Side-chain swaps in a nanobody modelled against an HPt domain of Ruegeria profundi

A binder to this helical site had to cover greasy methionine, leucine, valine and phenylalanine side chains while accommodating the acidic, basic and neutral polar groups among them. Burying the former is generally rewarding, whereas taking water from the latter is costly unless they receive a partner. The target was an HPt domain-containing protein from Ruegeria profundi, and the binder a nanobody of 112 residues.

Target sequence: MADLPLDADIFDTLQDTMGEGFVEDLVNTFLEEAPGLIKEMKAAMVVGDADKFRRGAHSLKSNANVFGATDLAKQARQLELGGLNSDNGPQIEALEDRYAEASAALIEWRDG

Starting nanobody: EVQLVESGGGLVQAGGSLRLSCVASGIIGRLLAAAWYRQPPGNERDWVATIARDRTNYADSVKGRFTVSRDNAKNTLYLQMNSLEPEDTATYYCWDFFNQIWGQGTLVTVSS

Folding the sequences together gives this model.
């Protein structure tokens, strides 16, 4: 069984509960907003705004959990808990990789 | 900390109107996808309405009488309730899909 970017139990339950049309709206909202959250976290790193960094990570974690994007949520949680530190560069790169995986899976579901 | 605060509940005569508000304070997640639920006295919490992007959906029992709307600039969700009936008596809650949090509720009592 291949690893999936989305937890099927969580994602299928979301669809069963809310319907495909609404889930498409959630997906489109996430895809529109999540890049801005990551950009805000990067900007917060540059100026040393620990609160804004943590808030962005928290938002991305919560958003990822809606869809069962568990690996993305775990990476976001690590950033939320750890805050600003010397490891943030590689941590943000990992976050972006997890986002790319999750977003691709969501787009494939929506379009395919 | 993000909190949702409902307001606008109260005592109203059957046939009357109320407008409920749900304000997200401390904005980590905006109210991009949200819902109203209600819990009649002694009963389970029932879905009332949802909004995401331009899509709105309503429970059959409120369709045509209730309207959900959102003011993004104020990060506020509204529920306009018209033609109220005693069966609408309940504590009304808002739910934020992306932050996965409930408000504390606001009581609406509709007297005959």
């Amino acid at each position: 069984m291949a690893d999936l970017p989305l937890d099927a139990d969580i994602f299928d339950t979301l669809q069963d509960t809310m319907g495909e049309g609404f889930v498409e709206d959630l997906v489109n909202t996430f895809l529109e907003e999540a890049p801005g959250l990551i950009k805000e976290m990067k900007a917060a790193m540059v100026v040393g705004d620990a609160d804004k960094f943590r808030r962005g990570a928290h938002s991305l974690k919560s958003n990822a959990n809606v869809f069962g994007a568990t690996d993305l949520a775990k990476q976001a949680r690590q950033l939320e808990l750890g805050g600003l530190n010397s490891d943030n560069g590689p941590q943000i790169e990992a976050l972006e990789d997890r986002y790319a995986e999750a977003s691709a899976a969501l787009i494939e579901w929506r379009d395919g | 900390e993000v909190q949702l605060v409902e307001s606008g509940g109260g005592l109203v005569q059957a046939g009357g109107s109320l407008r409920l508000s749900c304000v997200a304070s401390g904005i980590i997640g905006r109210l991009l996808a949200a819902a109203w639920y209600r819990q009649p006295p002694g009963n389970e919490r029932d879905w009332v309405a949802t909004i995401a992007r331009d899509r709105t959906n309503y429970a059959d029992s409120v369709k045509g009488r209730f309207t959900v709307s959102r003011d993004n600039a104020k990060n506020t969700l509204y529920l306009q309730m018209n033609s109220l009936e005693p069966e609408d008596t309940a504590t009304y809650y808002c739910w934020d899909f992306f932050n996965q949090i409930w408000g504390q509720g606001t009581l609406v009592t509709v007297s005959s």

All structures and outcomes described here were obtained computationally, not measured by experiment. Residues were numbered sequentially along each chain, not by an antibody scheme. Swaps always refer to the nanobody, and each mutant was built on and compared with the incumbent, the best design up to that point.

The first mutant was G26A/I51Y/F97Q. Gly26 in CDR1 had no steady contact, Ile51 in CDR2 grazed target Phe22, and Phe97 in CDR3 lay against target Met18 and Phe22. The calculation strongly disfavored the combination and found no reliable binding pose. A polar amide facing those greasy residues was a plausible cause, although the other swaps could have contributed.

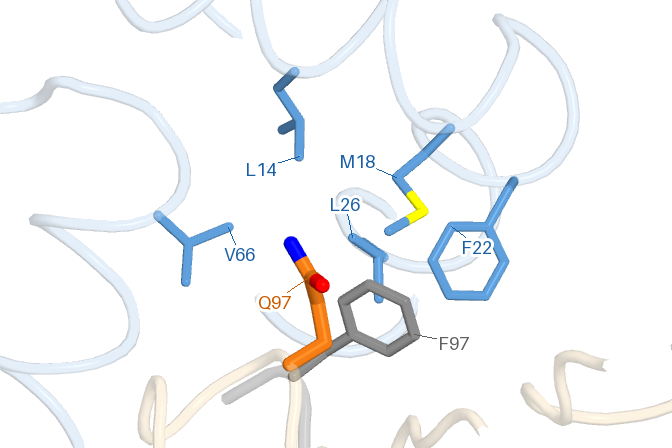
F97Q near target Met18, Phe22 and Leu26, with the old side chain gray, the new one orange and target residues blue, as in the other close-ups. These views use one predicted model apiece and draw its polar contacts as dashes; the text goes by what most predictions agree on, which may be fewer bonds.

A52V/T56I/N57D altered CDR2, where Ala52 rested on target Phe22 and neither Thr56 nor Asn57 held a contact. The modelled interaction got stronger, and this mutant became the incumbent. Val52 reached target Asp25 and Leu26 as well as Phe22, while Ile56 and Asp57 stayed clear and binder Arg30 lost its salt bridge to target Glu33. The added methyl groups of valine probably filled space along the helix, but that swap was not tested alone.

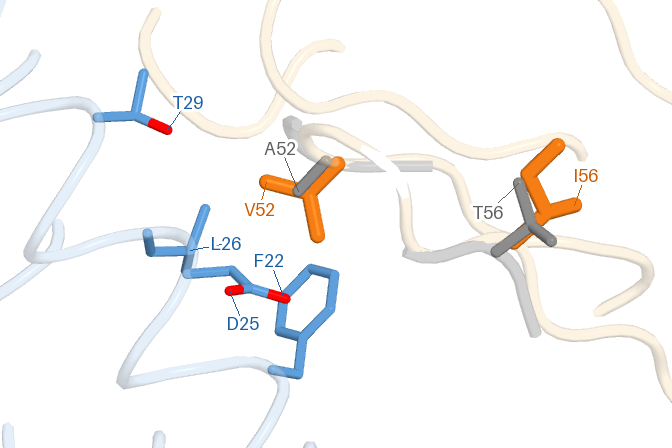
A52V and T56I with target Phe22, Asp25, Leu26 and Thr29.

In R30Y/R53Q/F98Y, the outgoing Arg30 had no steady partner. Arg53 in CDR2 lay along target Asp25, hydrogen-bonded to Thr29 and formed a salt bridge with Glu32, and Phe98 in CDR3 nestled among target Leu26, Thr29, Phe30, Asn63 and Phe67. The modelled interaction was far weaker, with no dependable pose. Losing the charge at 53 and pushing a hydroxyl into largely nonpolar surroundings at 98 were both possible explanations.

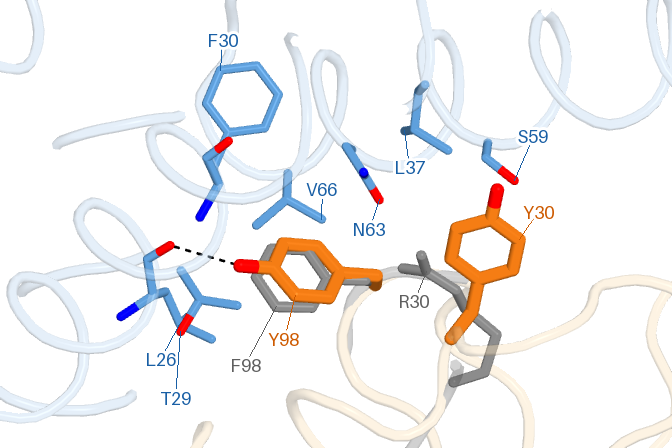
F98Y and R30Y with target residues including Leu26, Thr29, Phe30 and Asn63.

A33L/R53K enlarged Ala33 of CDR1, which just brushed target Leu26, and replaced the arginine engaging target Asp25, Thr29 and Glu32. This pair was heavily disfavored by the calculation, and the nanobody could not be placed with confidence. Leucine may have crowded the interface, or lysine may have imitated arginine poorly despite sharing its charge.

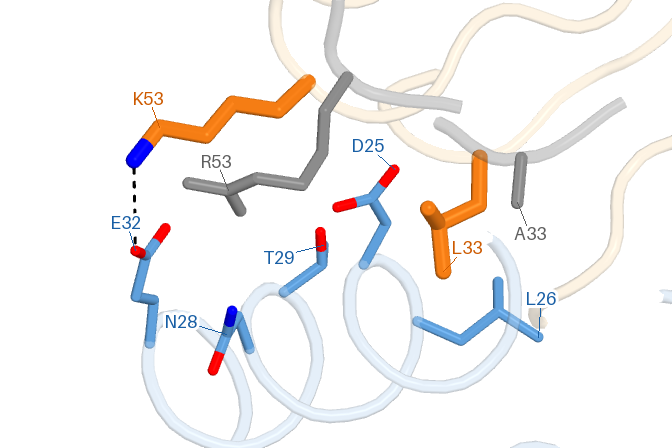
R53K and A33L with target Asp25, Leu26, Thr29 and Glu32.

The single swap F97I removed the aromatic ring lying on target Met18 and Phe22. The calculation favored it, and it was carried forward. Ile97 only skimmed target Met18, Leu26 and Val66, and binder Gln100 left Val66. Elsewhere, binder Arg30 regained target Glu33, binder Arg55 hydrogen-bonded to the backbone of target Gly21, and binder Asp57 settled on target Phe22. A smaller side chain that was still hydrophobic apparently let the surrounding loops seat better.

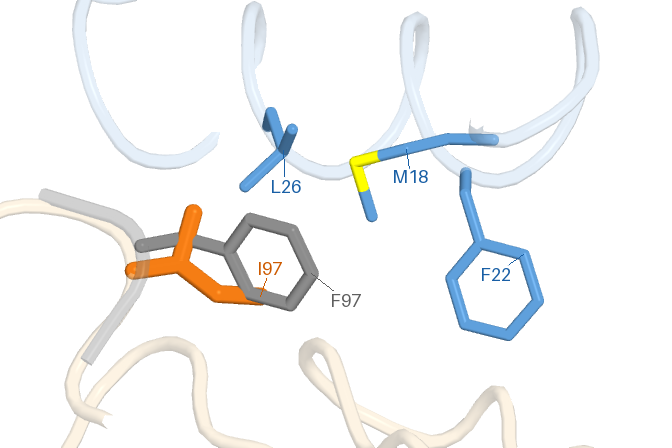
F97I with target Met18, Phe22 and Leu26.

R53I put a branched hydrocarbon in place of the arginine that contacted target Asp25, Thr29 and Glu32. The modelled interaction weakened sharply. Ile53 touched only Thr29 and could provide neither the hydrogen bond nor the salt bridge. Since nothing else was swapped, this acidic stretch of helix appeared to call for a long, charged hydrogen-bond donor.

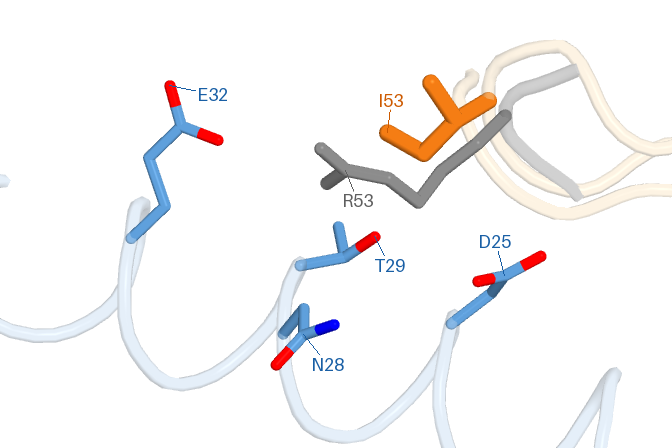
R53I with target Asp25, Asn28, Thr29 and Glu32.

R30E/I97Y/F98R came next. Arg30 had been paired with target Glu33, Ile97 lightly touched target Met18, Leu26 and Val66, and Phe98 filled its pocket while its backbone hydrogen-bonded to target Ser62. The mutant fared far worse in the calculation and yielded no credible pose. Each swap had a possible cost: like charges facing each other at 30, renewed bulk at 97, and a charge among hydrophobic residues at 98.

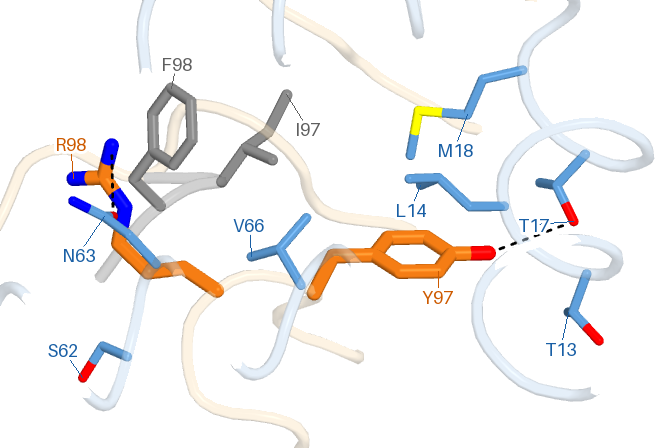
F98R and I97Y with target residues including Met18, Ser62, Asn63 and Val66.

R30K/F98W exchanged the arginine paired with target Glu33 and the phenylalanine seated by target Leu26, Phe30 and Phe67 for close chemical relatives. A much weaker modelled interaction resulted. Trp98 kept the pocket's side-chain neighbors, added target Val66 and hydrogen-bonded to Asn63, and binder Ile97 pressed closer to target Met18. However, the backbone bond to target Ser62 was gone, Lys30 found no steady partner, and binder Leu32 came off target Glu33. The larger indole may have displaced CDR1, or lysine may have failed to hold it in place.

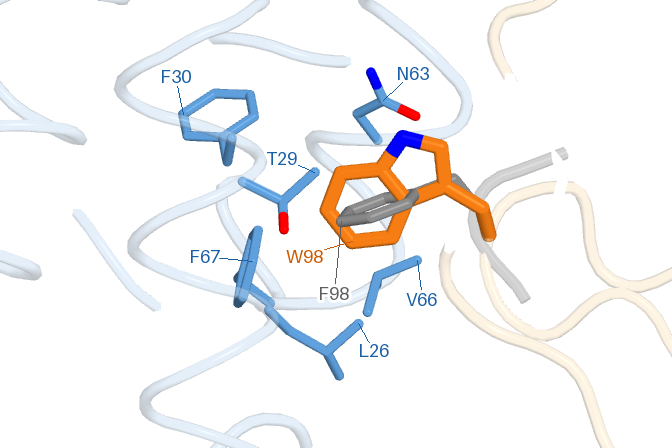
F98W with target Leu26, Thr29, Phe30, Asn63, Val66 and Phe67.

T50W/F98S changed Thr50 of CDR2, which leaned on target Phe22, together with the pocket-filling Phe98. The calculation strongly disfavored this mutant and gave no trustworthy pose. Serine would probably have left the pocket largely empty, and tryptophan may have had too little room beside Phe22.

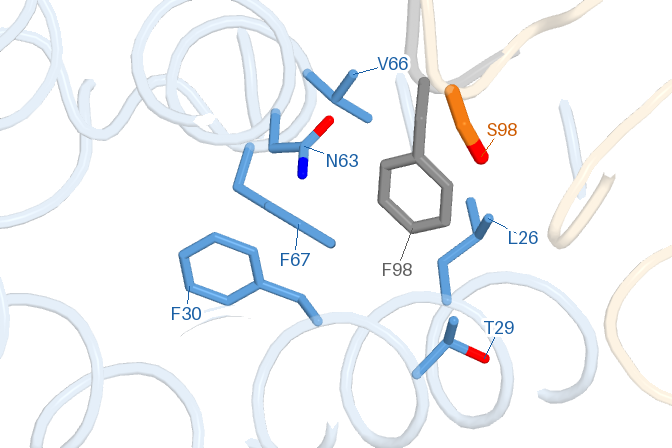
F98S, laid onto the earlier design's pose, with target residues including Leu26, Phe30 and Phe67.

R53K was then made alone, again replacing the partner of target Asp25, Thr29 and Glu32. The modelled interaction got weaker. Lys53 preserved the contact with Asp25 and the salt bridge to Glu32 but lacked the hydrogen bond to Thr29, suggesting that arginine's broad guanidinium group served both polar partners where an amine did not. The penalty was milder than for isoleucine, consistent with a role for charge. It was also milder than for A33L/R53K, which cast suspicion on Leu33, although the incumbents differed.

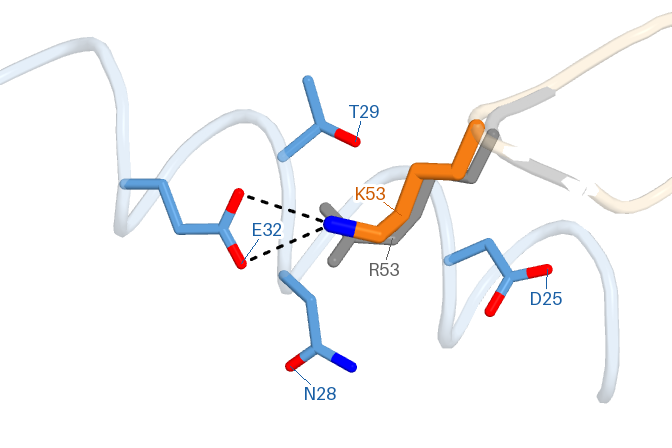
R53K with target Asp25, Asn28, Thr29 and Glu32.

R30K/I97Q combined a swap at the salt bridge to target Glu33 with one at the isoleucine bordering target Met18, Leu26 and Val66. It was markedly disfavored by the calculation, and no pose was reliable. Glutamine again seemed ill suited to these nonpolar neighbors, but Lys30 had also appeared in a poor mutant, so the blame could not be divided.

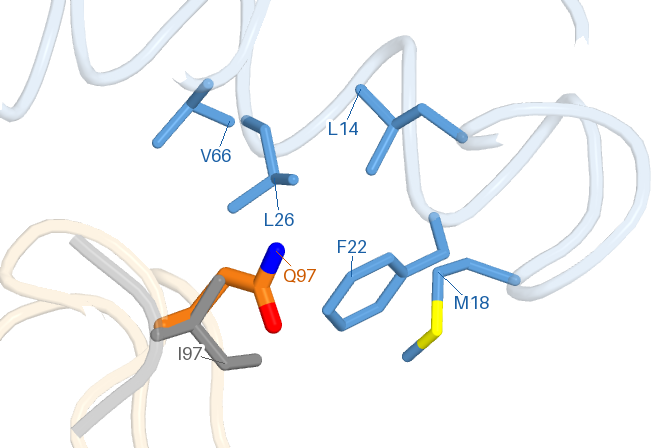
I97Q with target Leu14, Met18, Phe22, Leu26 and Val66.

G29A/T50G added a methyl group to Gly29 of CDR1, which had no steady contact, and removed the threonine side chain lying on target Phe22. The modelled interaction strengthened, making this the new incumbent. Ala29 remained out of contact and Gly50 scarcely met Phe22, but binder Ile97 now packed against target Met18 and Phe22, and framework Trp47 reached target Thr17. Binder Arg55 gave up its hydrogen bond to target Gly21 and its salt bridge to Asp25. Clearing space at 50 may have allowed a closer approach, though an effect of Ala29 on loop shape could not be excluded.

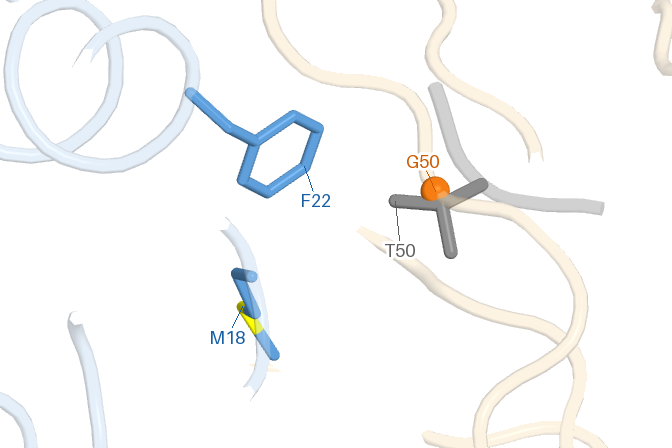
T50G with target Met18 and Phe22.

I28G/A34M/N99Q involved only glancing contacts: Ile28 of CDR1 with target Arg55 and Ser59, Ala34 of CDR1 with target Phe22, and Asn99 of CDR3 with target Ser62. The calculation favored the mutant, and all three swaps were kept. Gly28 made no steady contact, Met34 still only grazed Phe22, and Gln99 brushed target His58, Ser59 and Ser62, while binder Phe98 extended its packing to target Val66. These small differences did not clearly explain the gain.

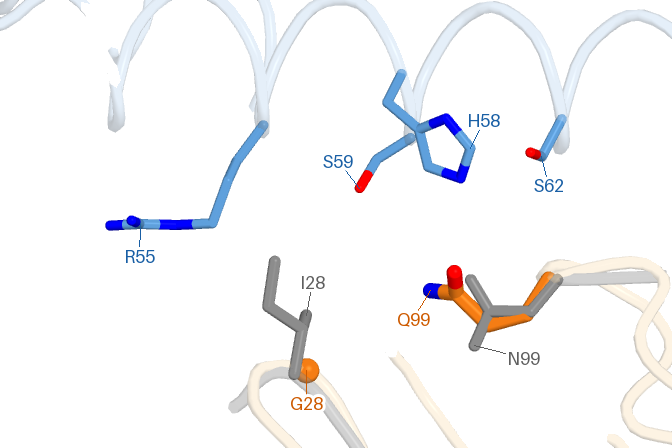
N99Q and I28G with target Arg55, His58, Ser59 and Ser62.

G50N/R55P restored a side chain at Gly50, close to target Phe22, and replaced the CDR2 arginine stretched across target Gly21, Phe22 and Asp25. The modelled interaction became much weaker. Asn50 packed against Phe22, but Pro55 held no contact. The binder's Trp47, Val52 and Asp57 lost target Thr17, Leu26 and Phe22, respectively, although its Arg53 gained target Asp25 and its Trp95 gained Met18. Proline may have bent the loop as well as uncovering the helix, and asparagine may have reintroduced crowding.

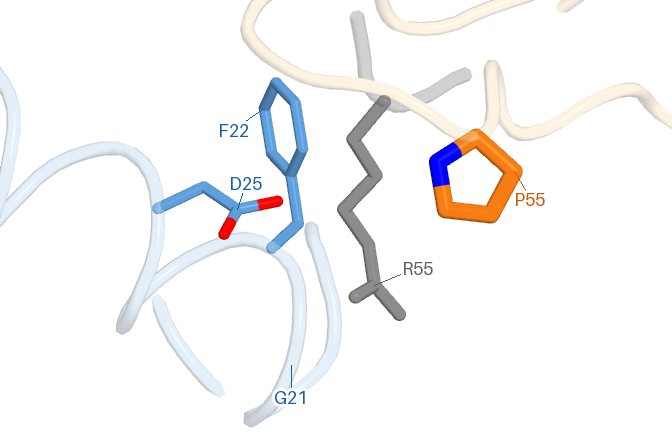
R55P with target Gly21, Phe22 and Asp25.

I27Y/I51L replaced Ile27 of CDR1, which rested on target Arg55, and Ile51, which lightly touched target Phe22. The modelled interaction was essentially unchanged, and the incumbent stayed. Tyr27 and Leu51 reproduced the contacts of their predecessors, suggesting that these peripheral positions had some latitude.

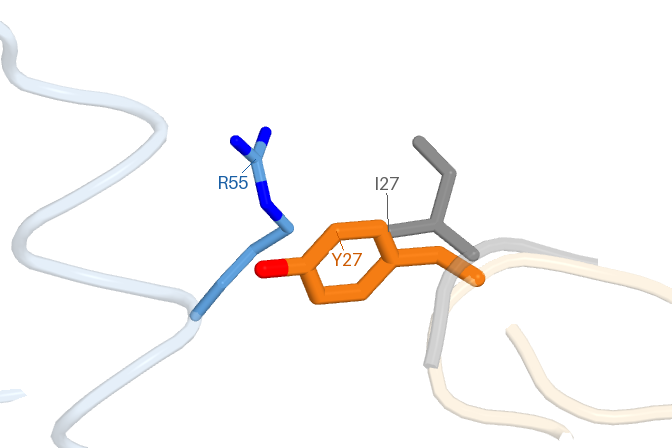
I27Y with target Arg55.

I97D/F98Y/Q100Y rewrote much of CDR3. Ile97 had packed against target Met18, Phe22, Leu26 and Val66, Phe98 occupied the adjoining pocket, and Gln100 lay on target Asn65 and Val66. The calculation came down heavily against this mutant, leaving its pose undetermined. Burying a carboxylate at 97 was probably expensive, and the hydroxyl at 98 or the bulk at 100 may have added to the cost.

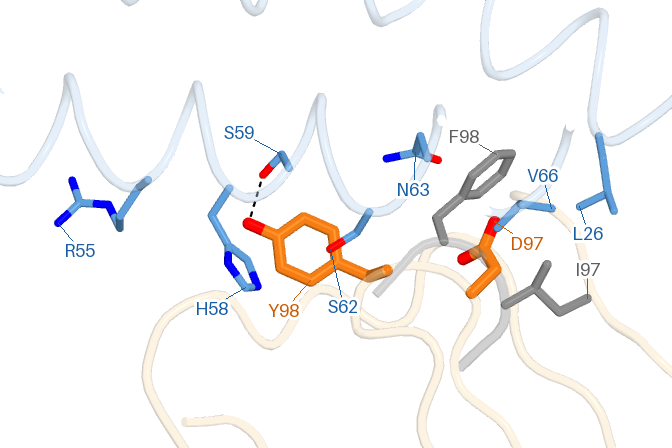
F98Y and I97D with target residues including Leu26, Ser62, Asn63 and Val66.

I51L/R53Y/R55M changed Ile51 at the edge of target Phe22, Arg53 bonded to target Thr29 and Glu32, and binder Arg55 lying over target Gly21, Phe22 and Asp25. The modelled interaction was greatly weakened, and no convincing pose emerged. Because Leu51 had been tolerated alongside Tyr27, removing both positive charges from beside the acidic helix was the likelier cause.

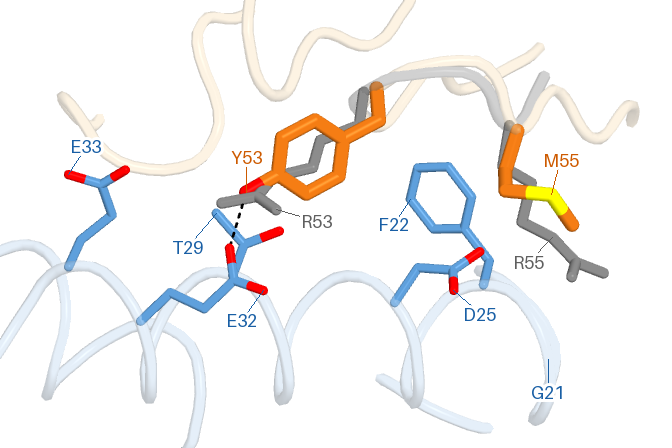
R53Y and R55M with target residues including Phe22, Asp25, Thr29 and Glu32.

The best design overall was I28G/G29A/A34M/T50G/A52V/T56I/N57D/F97I/N99Q. It had a confidently modelled interface, and its predicted interaction was far stronger than that of the starting nanobody.

Final nanobody: EVQLVESGGGLVQAGGSLRLSCVASGIGARLLAMAWYRQPPGNERDWVAGIVRDRIDYADSVKGRFTVSRDNAKNTLYLQMNSLEPEDTATYYCWDIFQQIWGQGTLVTVSS

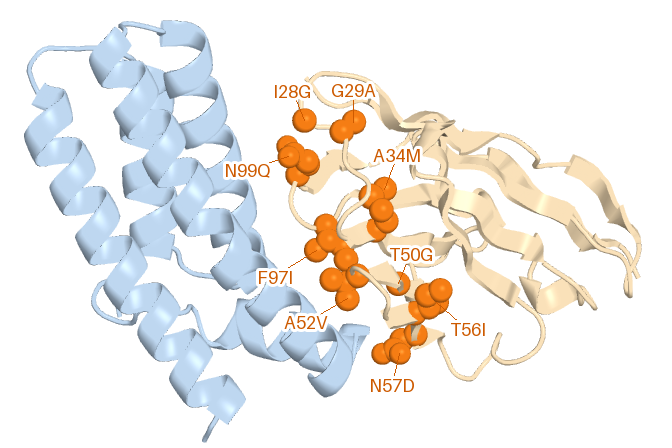
The whole final complex, with the target pale blue, the binder pale orange and side chains that differ from the start shown as orange spheres.

Taken together, the predictions favored a compact hydrophobic center with arginines along the target's acidic flank. In the center, binder Phe98 filled the pocket formed by target Leu26, Thr29, Phe30, Asn63, Val66 and Phe67. Isoleucine was preferred to phenylalanine at binder position 97, facing target Met18, Phe22, Leu26 and Val66. Around target Phe22, the favored designs carried valine at 52 and glycine at 50, each introduced with other swaps, and binder Trp47 covered nearby target Thr17 and Met18.

On the flank, the clearest predicted preference was for arginine at binder position 53, bridging target Thr29 and Glu32, where lysine was poorer and isoleucine much poorer. The calculations also supported keeping binder Arg55 over target Gly21, Phe22 and Asp25, and binder Arg30 near target Glu33, although neither was swapped alone and their salt bridges came and went. On the evidence of combined mutants, the predictions argued against polar or charged residues at 97, any tested replacement of Phe98, added bulk at 33 or 50, and proline at 55.